A minibinder for a Lacticaseibacillus bacteriocin immunity protein

A tyrosine on a helix, just ahead of a loop rich in aromatic side chains, marks the binding site on this target, a bacteriocin immunity protein from Lacticaseibacillus. The binder is a 63-residue miniprotein that meets the site with two helices. All structures and binding effects here are computed estimates that only experiments could confirm.

Target sequence: MGALEHGGVKMKKNEQALYELIDAAYPEHGNFEWIDAYNQILLKYAKALNDGESIEKVRVPMYIELYQLPYFRPMTLSPAGRALYGKLHQDCHDYDAKQLREKALAYGIIMAAGTWGASFGGN

Starting binder: MTREEIKEILKIINAARPIVAEAKKITKKYAGKSPEGQKALRELEDAMYHLTDAAYELELKLA

Structure prediction before any mutation:
């Protein structure tokens, strides 16, 4: 609560709920190849929420980054980590892969085409 | 499905995910601006989504 306020402006309910899930899950521990990348993803999106990003701009790209991690198995996470991933899955699983990609692009995540310097239409 | 059947399927799915991730990594390294390379990368990313989601859904049934 206090860490999310900026000069008296409070975080909206949904953003605060996701932030609390991330805070409870961070850091995940274990001797996993993906553990450092996982924890960096959590920090990235916690910071985005703390900086005022809306839930709409955070939930889909966070979900994508997590399920793209090689060897990542959500059910090996701590109870708090499973709760976080379960919430993202609940919110996003009805979208197919194309819809997820399109939403991430609309909300500021550039897919592989943008990272190669190609124009948006370079398909 | 029985629990044993689910575990058998999960073993295969979880073995496939690192392989697809490696294919994705190599494709990303070489695709450049090639339209074919960029399409292959998108298809591999979609495959990772489907494999991860299938595994997660099956693991929920075991829990």
């Amino acid at each position: 609560m206090g860490a999310l306020e900026h000069g008296g402006v409070k975080m909206k309910k949904n953003e605060q709920a996701l932030y609390e899930l991330i805070d409870a899950a961070y850091p995940e521990h274990g001797n996993f190849e993906w553990i450092d990348a996982y924890n960096q993803i959590l920090l990235k999106y916690a910071k985005a929420l703390n900086d005022g990003e809306s839930i709409e701009k955070v939930r889909v790209p966070m979900y994508i980054e997590l399920y793209q991690l090689p060897y990542f198995r959500p059910m090996t996470l701590s109870p708090a980590g499973r709760a976080l991933y379960g919430k993202l899955h609940q919110d996003c699983h009805d979208y197919d892969a194309k819809q997820l990609r399109e939403k991430a692009l609309a909300y500021g995540i550039i897919m592989a085409a943008g990272t190669w310097g190609a124009s948006f239409g370079g398909n | 499905m029985t629990r044993e059947e689910i575990k058998e399927i999960l073993k295969i799915i979880n073995a496939a995910r690192p392989i697809v991730a490696e294919a994705k990594k190599i494709t990303k390294k070489y695709a450049g601006k090639s339209p074919e390379g960029q399409k292959a990368l998108r298809e591999l990313e979609d495959a990772m989504y489907h494999l991860t989601d299938a595994a997660y859904e099956l693991e929920l049934k075991l829990a």

Each trial makes substitutions in the template, meaning the best binder so far, and is compared with it.

1. Q: What does P18I+Y49M+Y56L do to the starting binder? A: Predicted binding is weaker. In the template, P18 rests on target Y71, Y49 lies among target Y63, Y67, A97 and L100, and Y56 meets target P74, M75, Y85 and H89. The variant cannot be placed reliably, so its contacts are unknown. Removing two aromatic rings may be costly, but no single substitution can be blamed.

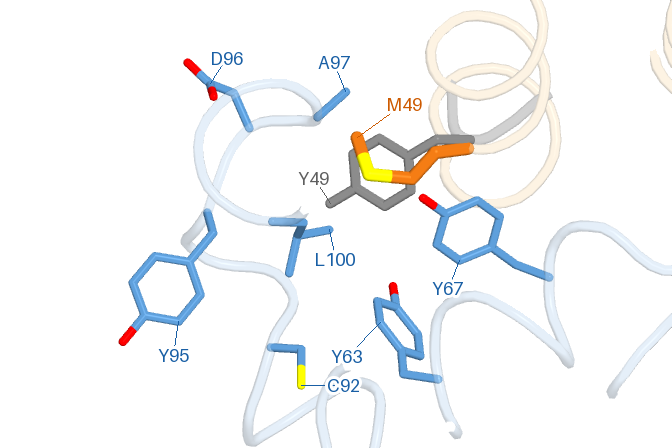
Y49M is shown near target Y63, Y67, A97 and L100, with the old side chain gray, the new one orange and target residues blue. The close-ups each come from a single predicted structure, whose polar contacts are dashed; the text follows the consensus of the predictions, so the two can differ.

2. Q: How does R42S fare on helix 2? A: It is predicted to be tolerated, with about the same result as the template. Binder R42 lies against target R101, putting two positive charges close together. Serine removes that pairing and still touches R101. The repulsion may be mild, or its relief may be offset by the smaller side chain. The template keeps R42.

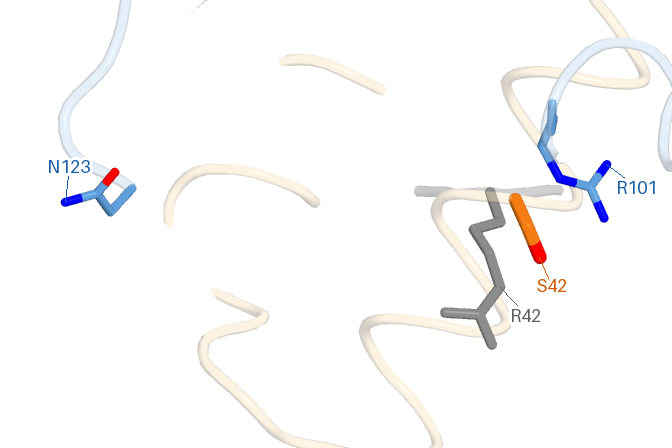
R42S is shown with target R101 and N123.

3. Q: What follows from P35D+L41I+Y56H? A: Computed binding goes down. Binder P35 and L41 have no steady contact with the target, which makes Y56 the natural suspect: histidine is smaller and more polar, and may cover target P74 and M75 less well. With three changes and no dependable model of the complex, this remains an inference.

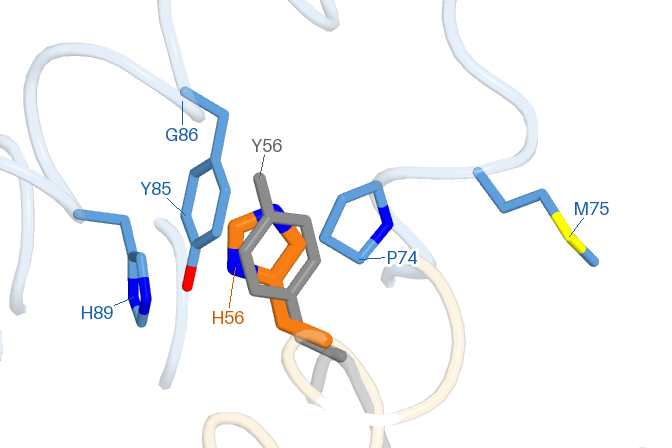
Y56H is shown among target P74, M75, Y85 and H89.

4. Q: Does K29F+A31N+A63V change anything? A: Predicted binding is essentially unchanged. Binder positions 29 and 31 make no lasting target contact before or after, and the terminal residue only grazes target M75, whether alanine or valine. The added hydrophobic bulk seems to find little to bury, and the template stays.

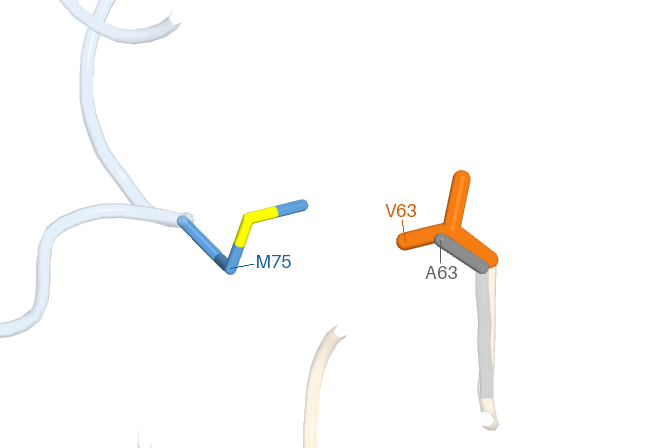
A63V is shown beside target M75.

5. Q: What is the effect of R17H+Y49W+D53I? A: The set is predicted to be damaging. Binder R17 hydrogen-bonds to the backbone of target L69 and F72, Y49 to the backbone of target Y95, and D53 to target H89. Histidine has less reach than arginine, tryptophan is bulkier than tyrosine, and isoleucine's side chain cannot hydrogen-bond. Any of these could matter, and the variant's position is too uncertain to say which.

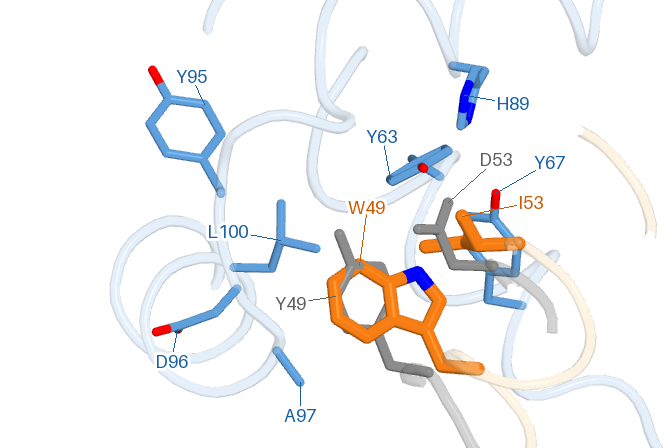
Y49W and D53I are shown with target Y63, Y67, H89 and L100.

6. Q: How does N14Y+L41K+Y49E compare? A: It is inferior by the score. In the template, N14 touches target R73, L41 has no steady partner, and Y49 lies against target Y67, A97 and L100. A short acidic side chain may suit that largely nonpolar patch poorly, but no trustworthy pose emerges to check this.

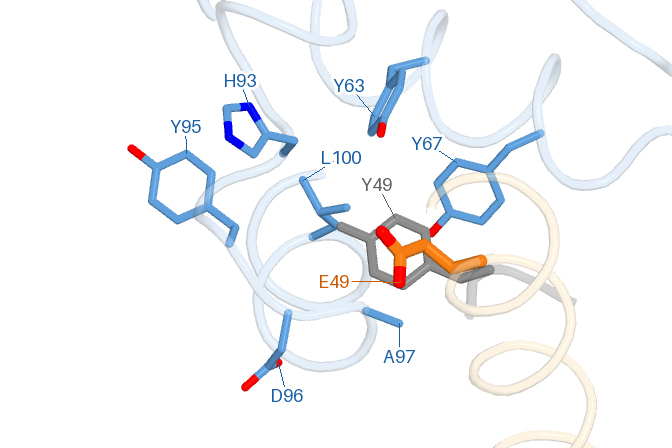
Y49E is shown near target Y63, Y67, A97 and L100.

7. Q: And K29Y+E45A+Y49F? A: Computed binding holds about level, so the template stays. Binder F49 keeps the packing against target Y63, Y67, A97 and L100 without the hydrogen bond to Y95, suggesting that the hydroxyl is dispensable. Binder A45 stops packing against target Q68 but retains the backbone hydrogen bond to it. Position 29 still has no steady partner.

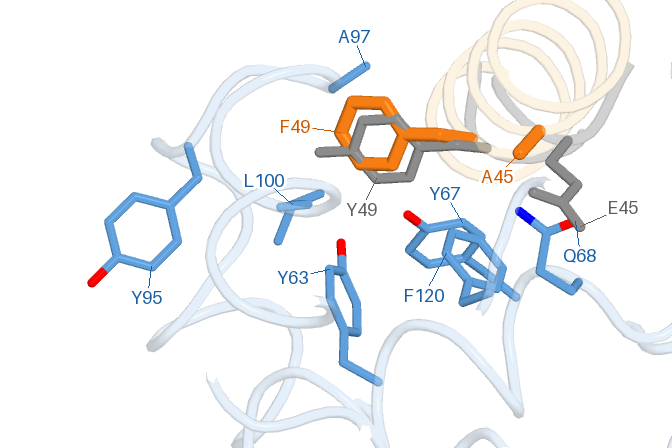
Y49F and E45A are shown with target Y63, Y67, Q68, Y95 and L100.

8. Q: What happens with E45V alone? A: It is predicted to be advantageous. Valine keeps the backbone hydrogen bond to target Q68, while the side chain's packing shifts from Q68 to target R101 and F120. A compact, branched hydrophobic group plausibly suits the arginine's hydrocarbon stem and the phenylalanine ring, which alanine did not reach. E45V enters the template.

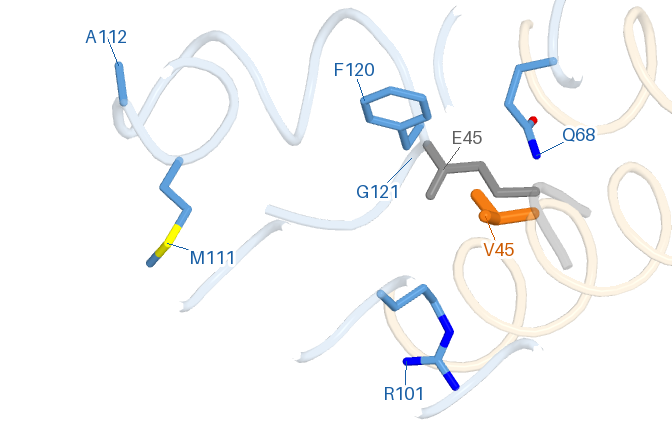
E45V is shown among target Q68, R101 and F120.

9. Q: Where does R17L+K28Q+D46Y lead? A: The result is a predicted loss. Leucine cannot make R17's hydrogen bonds to the target loop, and tyrosine cannot make D46's salt bridge with target R101. Binder K28, which in this template touches target G117 and A118 and hydrogen-bonds to the G117 backbone, loses its charge. The modelled complex is too uncertain to apportion the cost.

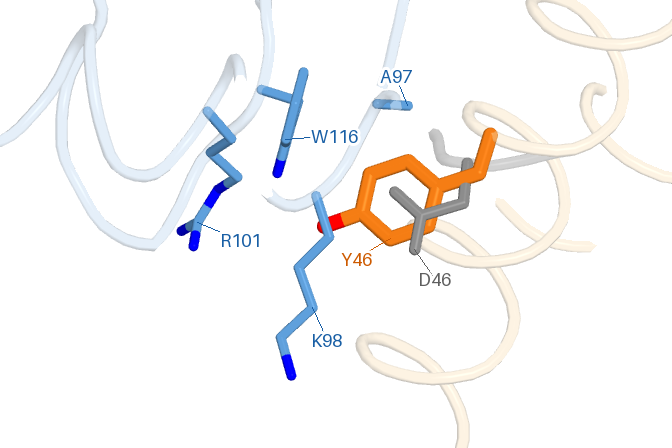
D46Y is shown near target A97, K98, R101 and W116.

10. Q: What comes of D46S+Y49Q+L60A? A: Predicted binding is far weaker. The substitutions remove the binder's charge facing target R101, its ring against target Y67 and L100, and most of the side chain resting on target M75. No convincing pose is found. Weakening three points along helix 2 at once may explain the size of the drop.

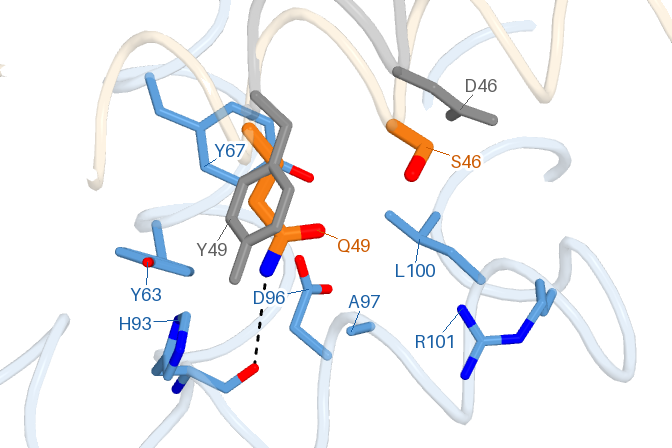
Y49Q and D46S are shown with target Y67, A97, L100 and R101.

11. Q: How does T52I perform? A: Computed binding goes down. Binder T52 packs against target Y67 and hydrogen-bonds to its backbone. Isoleucine gives up that bond while extending the packing to target F72 and P74, and binder V45 loses touch with target F120. The extra nonpolar contact apparently does not repay these losses.

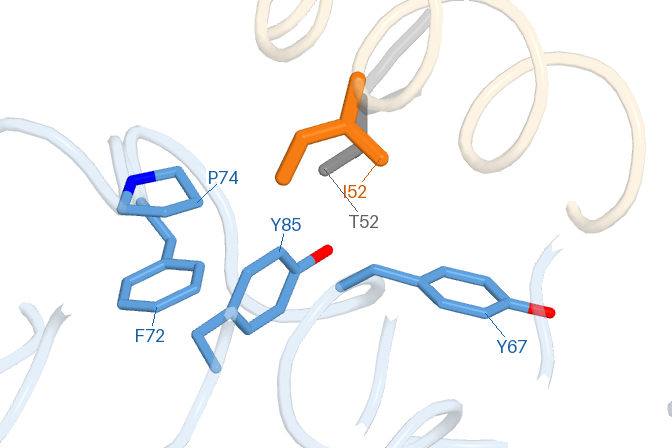
T52I is shown among target Y67, F72, P74 and Y85.

12. Q: What about T52F at the same position? A: This is also a predicted loss. The ring reaches target Y67, F72, P74 and Y85, and binder R17 and M48 gain contact with target P70. However, threonine's hydrogen bond goes, as do the links from binder N14 to target R73, D53 to target H89, and Y56 to target M75. Fitting the ring may shift the rest of the interface.

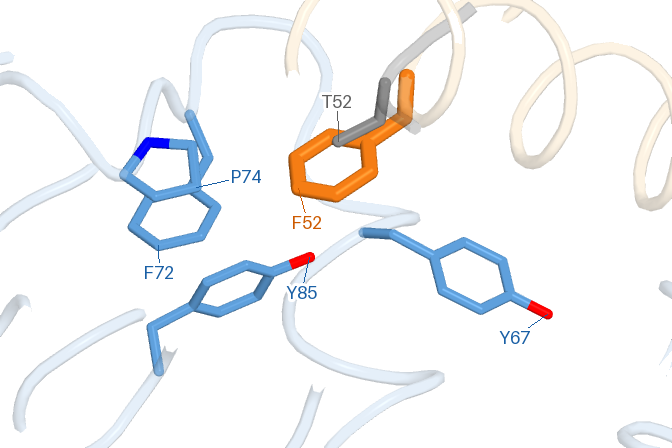
T52F is shown among target Y67, F72, P74 and Y85.

13. Q: What does P35E+Y49K+T52F do? A: Predicted binding is far stronger, and all three substitutions join the template. F52 touches the same target residues as in trial 12, so the difference lies with Y49K, P35E or both. Binder K49 packs against target Y67, A97 and L100 but leaves Y63, while E35 makes no steady contact. Binder R17 gains packing and a backbone hydrogen bond at target P70, although N14 loses target R73, and D53 and E57 lose target H89. Flexible lysine may accommodate F52 better than tyrosine does, or replacing proline may help helix 2.

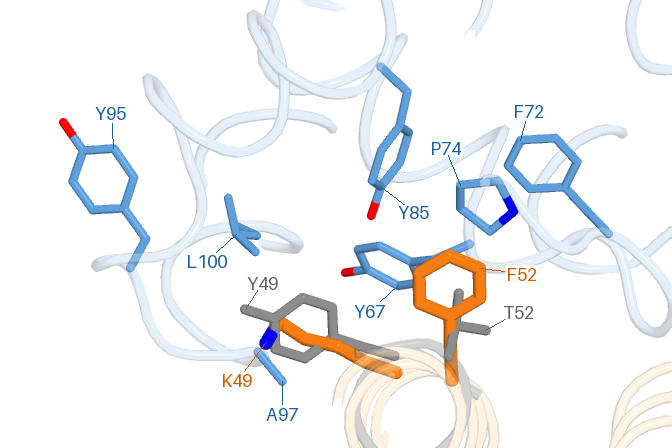
Y49K and T52F are shown with target Y67, F72, P74, Y85 and L100.

14. Q: How does K49L affect this template? A: It is predicted to be very damaging. Leucine touches the same target residues, Y67, A97 and L100, so the contacts do not explain the drop. Lysine's unbranched shape or charged tip may matter alongside F52, and K49 stays.

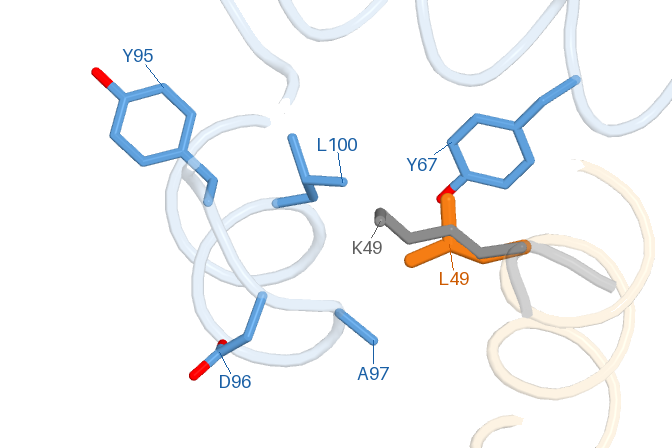
K49L is shown near target Y67, A97 and L100.

15. Q: What is the outcome of N14F+K33E+E43D? A: Computed binding falls sharply. Binder F14 gains contact with target R73, and E57 regains its hydrogen bond to target H89, but R17 stops packing on target P70 and V45 on target R101. Positions 33 and 43 have no steady target contact, so any effect of theirs is probably indirect, through overall charge or helix stability.

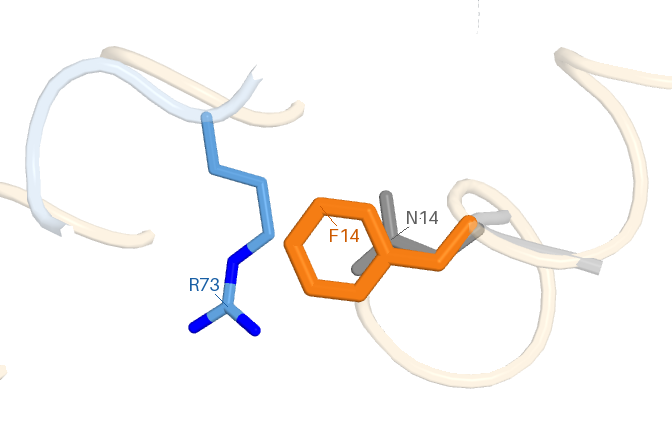
N14F is shown beside target R73.

16. Q: How does N14F+L41I+A55G turn out? A: It is a predicted gain and becomes the template. F14 again lies against target R73, a pairing in which an aromatic ring can suit a positive charge. Binder I41 now reaches target W116 and V45 adds packing on target Q68, while R17 stops packing on target P70. G55 has no steady partner. No substitution can take sole credit, but the steep fall in trial 15 is unlikely to come from N14F alone.

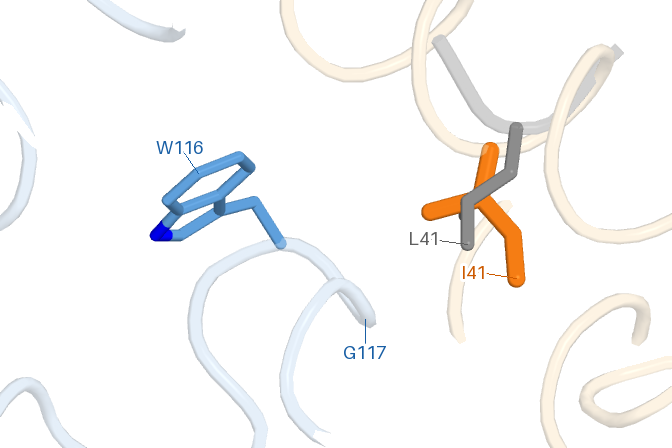
L41I is shown with target W116 and G117.

The best design overall carries N14F+P35E+L41I+E45V+Y49K+T52F+A55G. Its predicted binding is far stronger than that of the starting binder, and its interface is modelled with confidence.

Final binder: MTREEIKEILKIIFAARPIVAEAKKITKKYAGKSEEGQKAIRELVDAMKHLFDAGYELELKLA

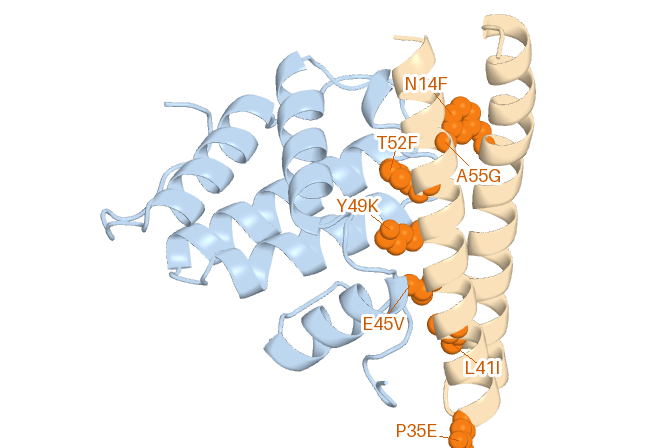
The final complex is shown with the target pale blue, the binder pale orange and the side chains that differ from the start as orange spheres.

What does this target want from a binder? The predictions favor a second helix that covers target Y67 from two positions: lysine at 49, also lying along target A97 and L100, and phenylalanine at 52, reaching target F72, P74 and Y85. They favor valine at 45, which in the final model meets target Q68, R101 and W116. Binder F14 on target R73 and I41 on target W116 belong to a favorable set, though neither is tested alone.

The predictions also favor retaining binder R17 for the target loop's backbone, D46 for target R101, and Y56 for target P74, Y85 and H89, although each is only ever replaced alongside other changes. They argue against leucine at 49 beside F52, against enlarging position 52 to isoleucine or phenylalanine with no other change, and against stripping several polar or aromatic contacts at once. Added bulk at binder positions 29 and 63 brings no predicted benefit in the combinations tried.